Mutating a nanobody against a bacterial KfrA N-terminal DNA-binding domain-containing protein

The target is a bacterial KfrA N-terminal DNA-binding domain-containing protein: MLKTDYQNALLDPADAFATPDGVLACRDLSRAQKIEILRRWEHDANEEAVAVEEGMPGGTPAIVRQVSLALETLERDGEAAPASPTKHGG

The starting nanobody, numbered sequentially along its chain: EVQLVESGGGLVQPGGSLRLSCAASGFPFRNYGISWVRQAPGKGLEWIGRIASNGGTEYNPSLESLVTISRDNSKNTLYLQMNSLRAEDTATYYCARRRRGGPLSILALAYWGQGTTVTVSS

Predicted starting complex, target first:
């Protein structure tokens, strides 16, 4: 991923990716970069939800859930996978 | 200055197909997501979908089976392919861009084209 593309994604994740799952699928991003982008997206989506409560229509709650699930996936991938036995039985 | 210009509208028979184009200029097109929105006569704005700068798409669920959005960054052009058109798809179709960092809401679309009119009639 070009440096400019990553910086644009960090500034406005929704413009860079159609869905939070798209961040997970991006092969050009490290796990840390994906987490940083998704945390920014979570913040943006929560700010929009507050605006909706103040009388503006919008559909932000689904995005918040999708971002949370994507973050959970990255946290699970960062844990040691349940081990299959190695060659020596353990 | 940001400019978006839609084209490709016209009269089409029910069940037909149509591809709309949106020519963009005045901003680095490859770095921005762009939406399609329509407005039927006498009705409010209806979001059709968007394509992100990475090429991923998101659609209004009620229209997802009827539309495909694509982009050609080398031509600074956004496309809307519509199939199986019905009379209720008669509308003015707009492409529109969000203000940088704005919410994912039709109300946050800050830059609009003038629209292209599609009429679906026998």
């Amino acid at each position: 991923m070009l440096k400019t593309d990553y910086q644009n994604a960090l500034l406005d994740p929704a413009d860079a990716f159609a869905t939070p799952d798209g961040v997970l699928a991006c092969r050009d991003l490290s796990r840390a970069q994906k987490i940083e982008i998704l945390r920014r997206w979570e913040h943006d989506a929560n700010e929009e939800a507050v605006a909706v409560e103040e009388g503006m229509p919008g559909g932000t709650p689904a995005i918040v859930r999708q971002v949370s699930l994507a973050l959970e996936t990255l946290e699970r991938d960062g844990e040691a996978a349940p081990a299959s036995p190695t060659k020596h039985g353990g | 200055e940001v400019q978006l210009v839609e084209s490709g509208g016209g009269l089409v028979q029910p069940g037909g197909s149509l591809r709309l184009s949106c020519a963009a200029s005045g901003f680095p097109f490859r770095n921005y997501g762009i939406s399609w929105v329509r407005q039927a006569p006498g009705k409010g704005l209806e979001w059709i979908g968007r394509i992100a700068s990475n090429g991923g798409t998101e659609y209004n669920p009620s229209l997802e089976s009827l539309v495909t959005i694509s982009r050609d960054n080398s031509k600074n052009t956004l496309y809307l392919q519509m199939n199986s058109l019905r009379a209720e798809d008669t509308a003015t179709y707009y492409c529109a861009r969000r203000r940088r960092g704005g919410p994912l809401s039709i109300l946050a679309l800050a830059y609009w084209g003038q629209g292209t009119t599609v009429t679906v009639s026998s």

All structures and binding outcomes described here are computed, and none is measured.

Problem: Binder R99, in CDR3, only grazes target D12. What does the mutation R99Y do?

Solution: The variant is neither a better nor a poorer predicted binder, so the starting design remains the baseline. Tyrosine also only grazes D12, while binder W47 gains contact with target M56. Position 99 probably contributes little to the interface.

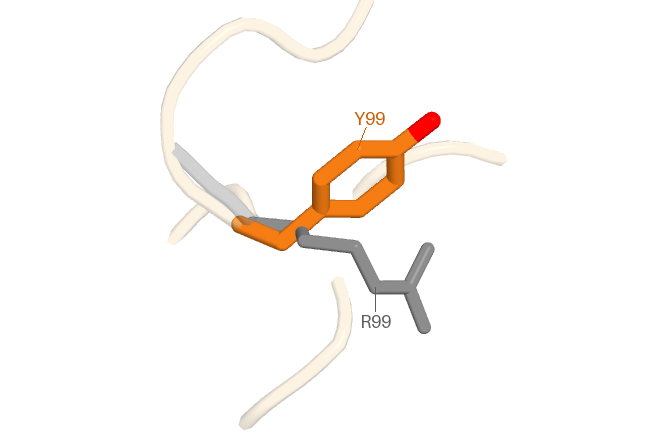
R99Y, with the old binder overlaid on the new pose: the old side chain is gray and the new one orange, while target residues, blue in close-ups, are too distant to appear. Only one of the repeated predictions is pictured each time, with dashes for its possible hydrogen bonds; the text goes by what most predictions agree on, which may be fewer bonds.

Problem: In CDR2, binder A52 rests against target F17 and A18, and binder S53 hydrogen-bonds to the backbone of target D15. How do A52M and S53I fare together?

Solution: They make a poorer predicted binder and are dropped. The variant has no reliable modelled pose. The larger side chains may crowd a close approach, but this pair alone cannot show which matters.

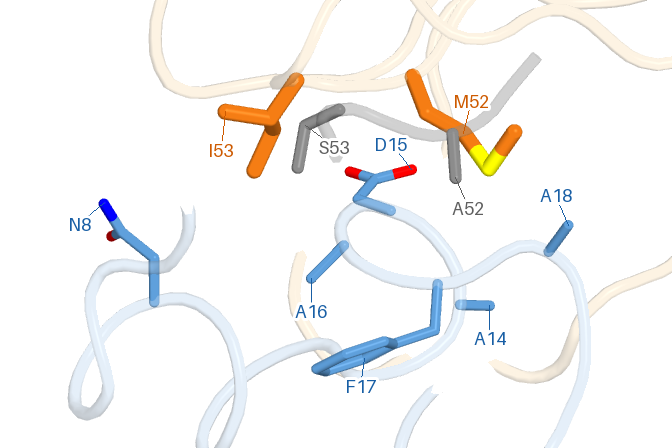
A52M and S53I, with target N8 and A14 through A18.

Problem: Binder R50 hydrogen-bonds to the backbone of target A14, F17 and A18. Binder N54 forms a backbone hydrogen bond with target A16 and touches A16 and F17. What follows from the CDR2 mutations R50H and N54Y?

Solution: The result is a poorer predicted binder, and the baseline stands. Its placement on the target is uncertain. Histidine may be too short to replace arginine's hydrogen bonds, tyrosine may be too bulky, or both.

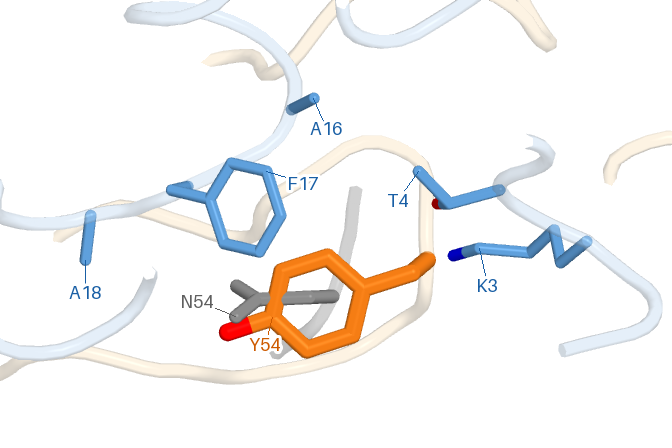
N54Y, with target K3, T4, A16, F17 and A18.

Problem: Binder S53 uses both its backbone and its hydroxyl to bond to the backbone of target D15. What happens with S53I alone?

Solution: Predicted binding is about the same, and serine stays. Isoleucine keeps the backbone bond and lies against target D15 and A16, although the hydroxyl bond disappears, as does the bond from binder R50 to target F17. This tolerance points to A52M, alone or in combination, as the likely trouble in the earlier pair.

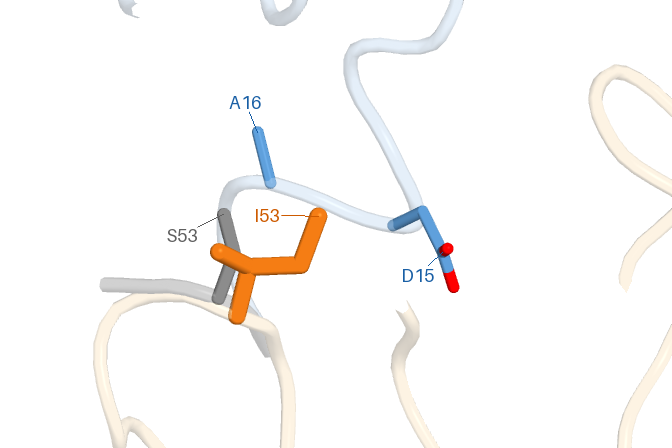
S53I, with target D15 and A16.

Problem: Binder N54 sits against target A16 and F17. How does N54D, which adds a negative charge with little change in shape, compare?

Solution: This variant is a better predicted binder and becomes the baseline. Aspartate keeps asparagine's contacts. Binder S53 gains a hydrogen bond to the backbone of target A16, while binder R50 loses its packing against target A18. These small shifts do not clearly explain the gain.

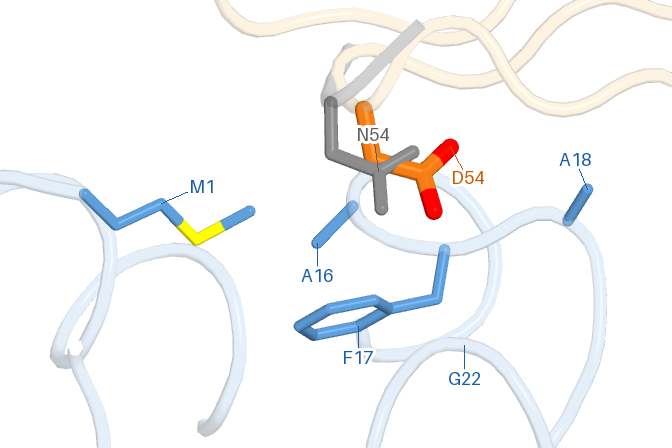
N54D, with target M1, A16, F17, A18 and G22.

Problem: Binder S53 now bonds to the backbone of target D15 and A16. What is the effect of S53M?

Solution: It gives a comparable predicted binder and is not carried forward. Methionine reaches target D5, N8 and A16, with backbone bonds to D15 and A16, and binder R100 gains contact with target N8. Touching more residues need not help; the backbone seems to do the main work at position 53.

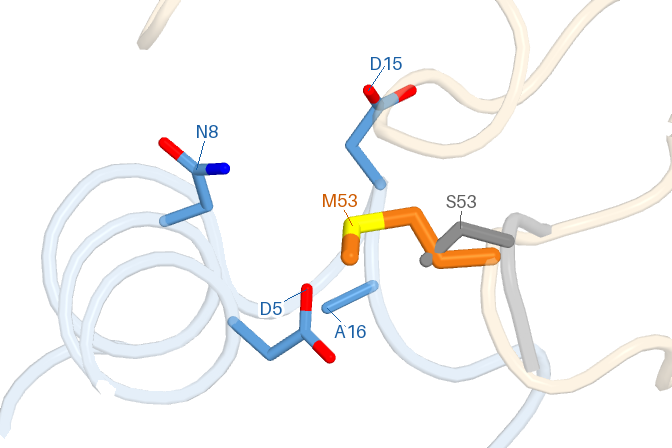
S53M, with target D5, N8, D15 and A16.

Problem: Binder D54 shares a backbone hydrogen bond with target A16 and nestles against A16 and F17. What does D54W do?

Solution: Tryptophan makes a far poorer predicted binder, so aspartate stays. No dependable pose emerges. The large ring probably cannot fit here, a reading consistent with the earlier variant containing N54Y.

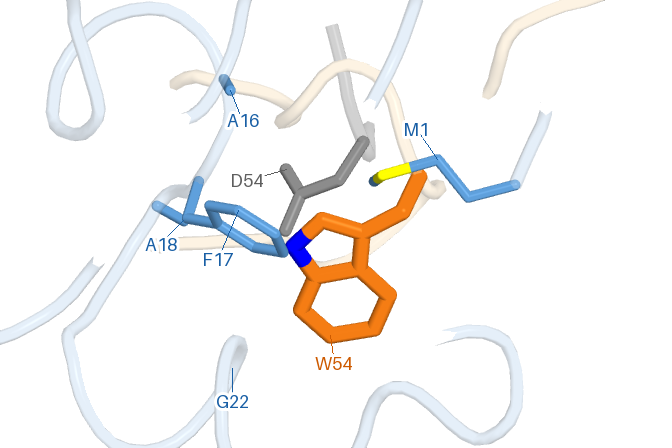
D54W, with target M1, A16, F17, A18 and G22.

Problem: Binder S53 bonds to target D15 and A16, and binder G101, in CDR3, bonds through its backbone to target D12. How does S53A with G101R compare?

Solution: The pair yields a better predicted binder, and both mutations enter the baseline. A53 keeps the backbone bond to target D15 and touches A16. R101 keeps the bond to target D12 and lies against target R40, despite their like charges. The serine hydroxyl appears dispensable, but neither mutation can be credited separately.

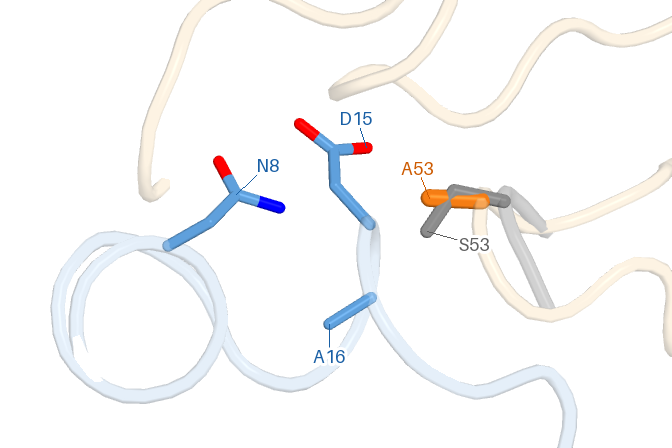
S53A, with target N8, D15 and A16.

Problem: Binder P103, in CDR3, rests on E48 in a target helix. What comes of P103E?

Solution: Predicted binding is essentially unchanged, and so is the baseline. Glutamate finds no lasting partner, plausibly because E48 is also negative. Binder R101 loses its bond to target D12, and binder L104 leaves target A14. New contacts may compensate: binder V37 meets target M56, and binder W47 meets target G58 and G59.

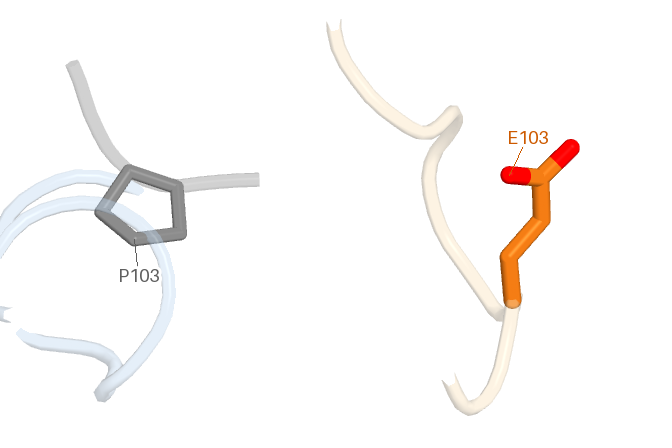
P103E, with the old binder overlaid on the new pose and no target residue near enough to draw.

Problem: Binder G33, in CDR1, hydrogen-bonds through its backbone to target D15. What happens with G33N?

Solution: The variant is a much poorer predicted binder and is set aside. It cannot be placed on the target with confidence. Asparagine may need more room than is available where the backbone approaches D15.

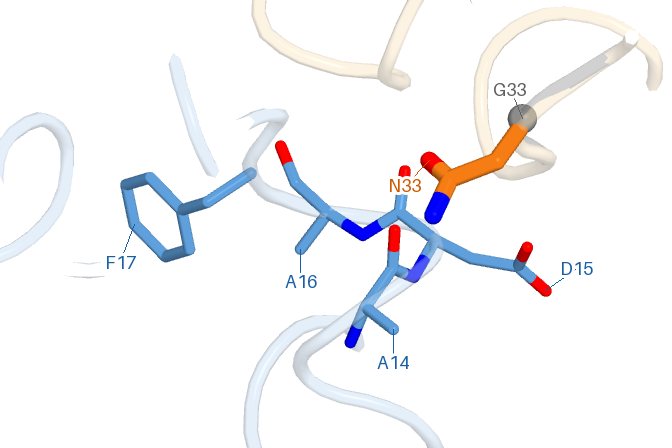
G33N overlaid on the earlier design's pose, with target A14, D15, A16 and F17.

Problem: Binder D54 contacts target A16, F17 and A18. Binder L104, in CDR3, touches target A14 and bonds through its backbone to target E48. How do D54T and L104P fare?

Solution: Together they give a poorer predicted binder, and neither is kept. Threonine bonds to target A16 and still touches F17, but lacks aspartate's bond to the A18 backbone. Proline touches target E48 but loses both of leucine's interactions. Its lack of a backbone NH is a plausible cause, though threonine may share the blame.

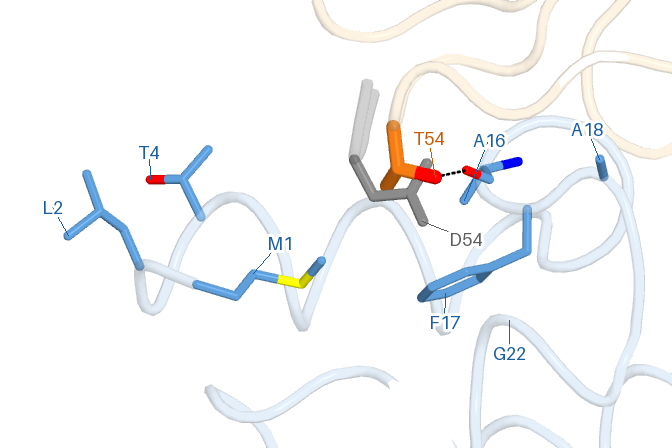
D54T, with target residues including L2, A16, F17 and A18.

Problem: Binder P103 has target E48 as its partner. What does P103F do?

Solution: Phenylalanine makes a better predicted binder and joins the baseline. Its ring spreads across target E47, E48, A51 and M56. Binder S105 gains a backbone bond to target E48, and binder L107 meets target P57. The ring probably suits the nonpolar surface formed by alanine, methionine and the carbon stems of the glutamates.

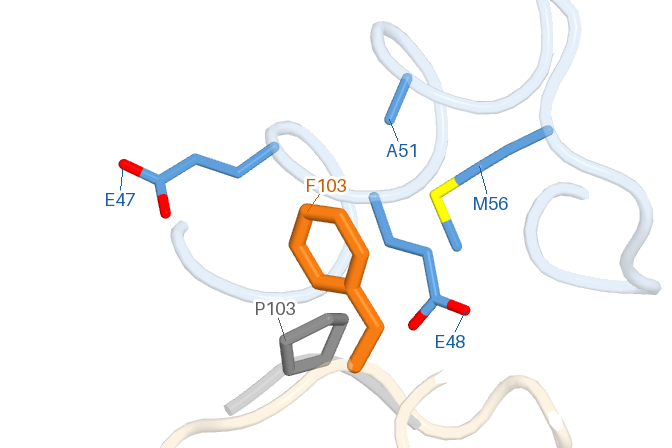
P103F, with target E47, E48, A51 and M56.

Problem: Binder D54 lies against target A16 and F17, while binder F103 covers target E47, E48, A51 and M56. What follows from D54T with F103P?

Solution: A far poorer predicted binder results, leaving the baseline in place. Threonine retains the local contacts and adds a bond to target A16, and binder R100 gains a salt bridge to target D12. Proline, however, reaches only target E48, and binder S105 loses its bond to that residue. Losing the ring probably matters, though threonine may also carry a cost.

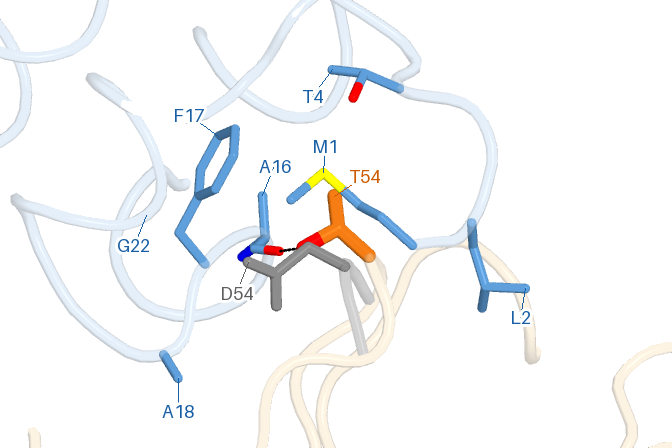
D54T, with target M1, L2, T4, A16, F17, A18 and G22.

Problem: Binder F103 presents a flat ring to target E47, E48, A51 and M56. How does F103M, with its flexible nonpolar chain, compare?

Solution: It is a poorer predicted binder, so phenylalanine remains. Methionine only brushes target A51, and binder L107 loses target P57, although binder R101 gains target L11. This patch seems to reward a broad, rigid shape as well as nonpolar character.

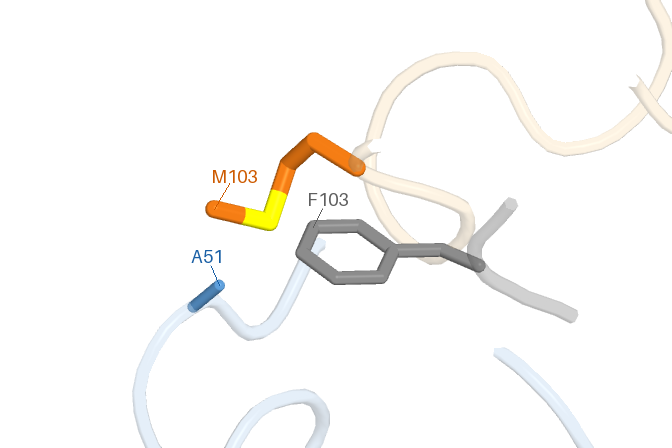
F103M, with the old binder overlaid on the new pose and target A51 shown.

Problem: Binder R98, in CDR3, forms salt bridges with target D12 and D15. What is the effect of R98Y?

Solution: The mutation produces a much poorer predicted binder and is discarded. No convincing pose is found. Neutral tyrosine cannot form salt bridges, so the likely cause is the loss of a positive partner for these aspartates.

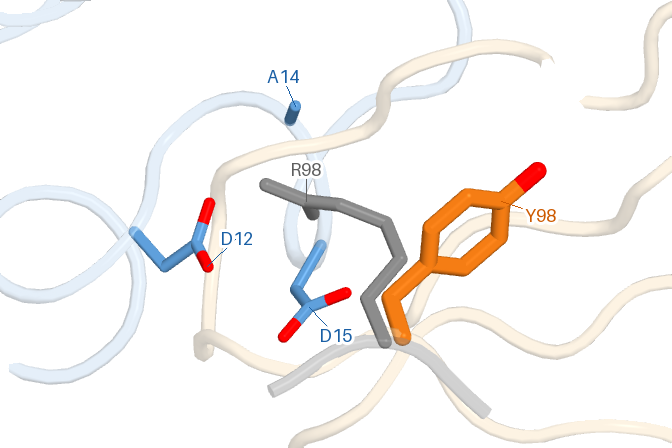
R98Y overlaid on the earlier design's pose, with target D12, A14 and D15.

Problem: Binder G33 makes its backbone bond to target D15, and binder G102, in CDR3, scarcely reaches target D12. What do G33A and G102A do together?

Solution: The variant is a better predicted binder and becomes the baseline. A33 keeps the bond and also presses against target D15, as binder Y32 now does, while A102 remains marginal to D12. A methyl group apparently fits at position 33 where asparagine does not. Either alanine might also steady its loop, and their contributions cannot be separated.

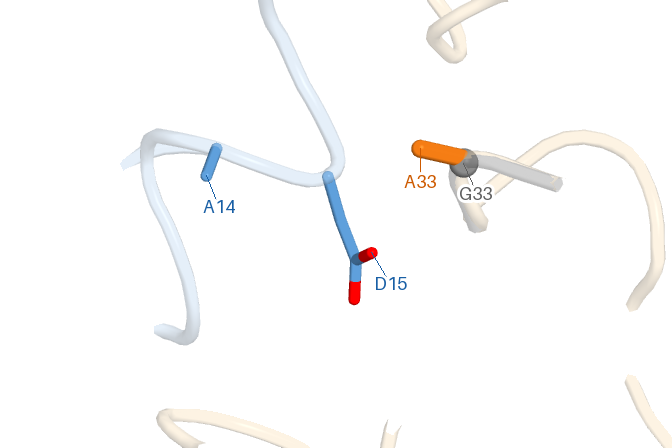
G33A, with target A14 and D15.

Problem: Binder R101 now lies against target D12, R40 and D44, with a backbone bond to D12 and a salt bridge to D44, and its charge is near that of R40. What happens with R101I?

Solution: Isoleucine gives a far poorer predicted binder, and arginine is retained. I101 holds no stable target contact, and the pose shifts. Binder Y32 loses target D15 and binder F103 loses target E47, while binder W47 and R100 pick up target M56 and L11, respectively. Arginine's reach and salt bridge probably outweigh any repulsion from R40.

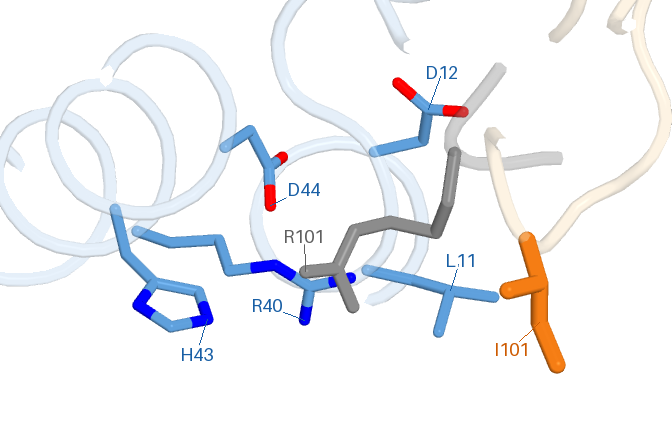
R101I, with target L11, D12, R40, H43 and D44.

The best design overall carries G33A, S53A, N54D, G101R, G102A and P103F. It is a far better predicted binder than the starting nanobody, and its interface is modelled with confidence.

Its sequence is: EVQLVESGGGLVQPGGSLRLSCAASGFPFRNYAISWVRQAPGKGLEWIGRIAADGGTEYNPSLESLVTISRDNSKNTLYLQMNSLRAEDTATYYCARRRRRAFLSILALAYWGQGTTVTVSS

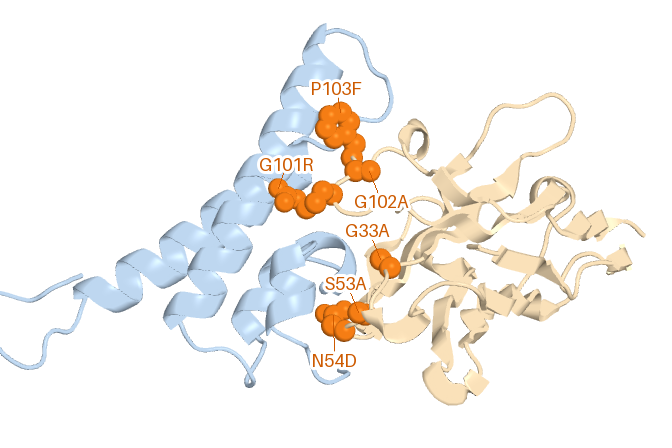
The final complex, with the target pale blue, the binder pale orange and the side chains that differ from the start as orange spheres.

Against this target, the predictions favor long, positive side chains facing the aspartates: binder R98 pairs with target D12 and D15, binder R100 with target D15, and binder R101 with target D44. They also favor phenylalanine at binder position 103, covering target E47, E48, A51 and M56, with the backbones of binder L104 and S105 free to hydrogen-bond to E48.

Along target A14 through A18, the predictions favor a close fit built largely on hydrogen bonds to the backbone. The binder supplies arginine at 50, small residues at 33 and 52, and aspartate at 54, while position 53 accepts several sizes. The predictions argue against asparagine at 33, tryptophan at 54, methionine at 103 and the uncharged replacements tried for R98 and R101. A52M, R50H, N54Y, D54T and L104P also warrant caution, although each appears only alongside another mutation.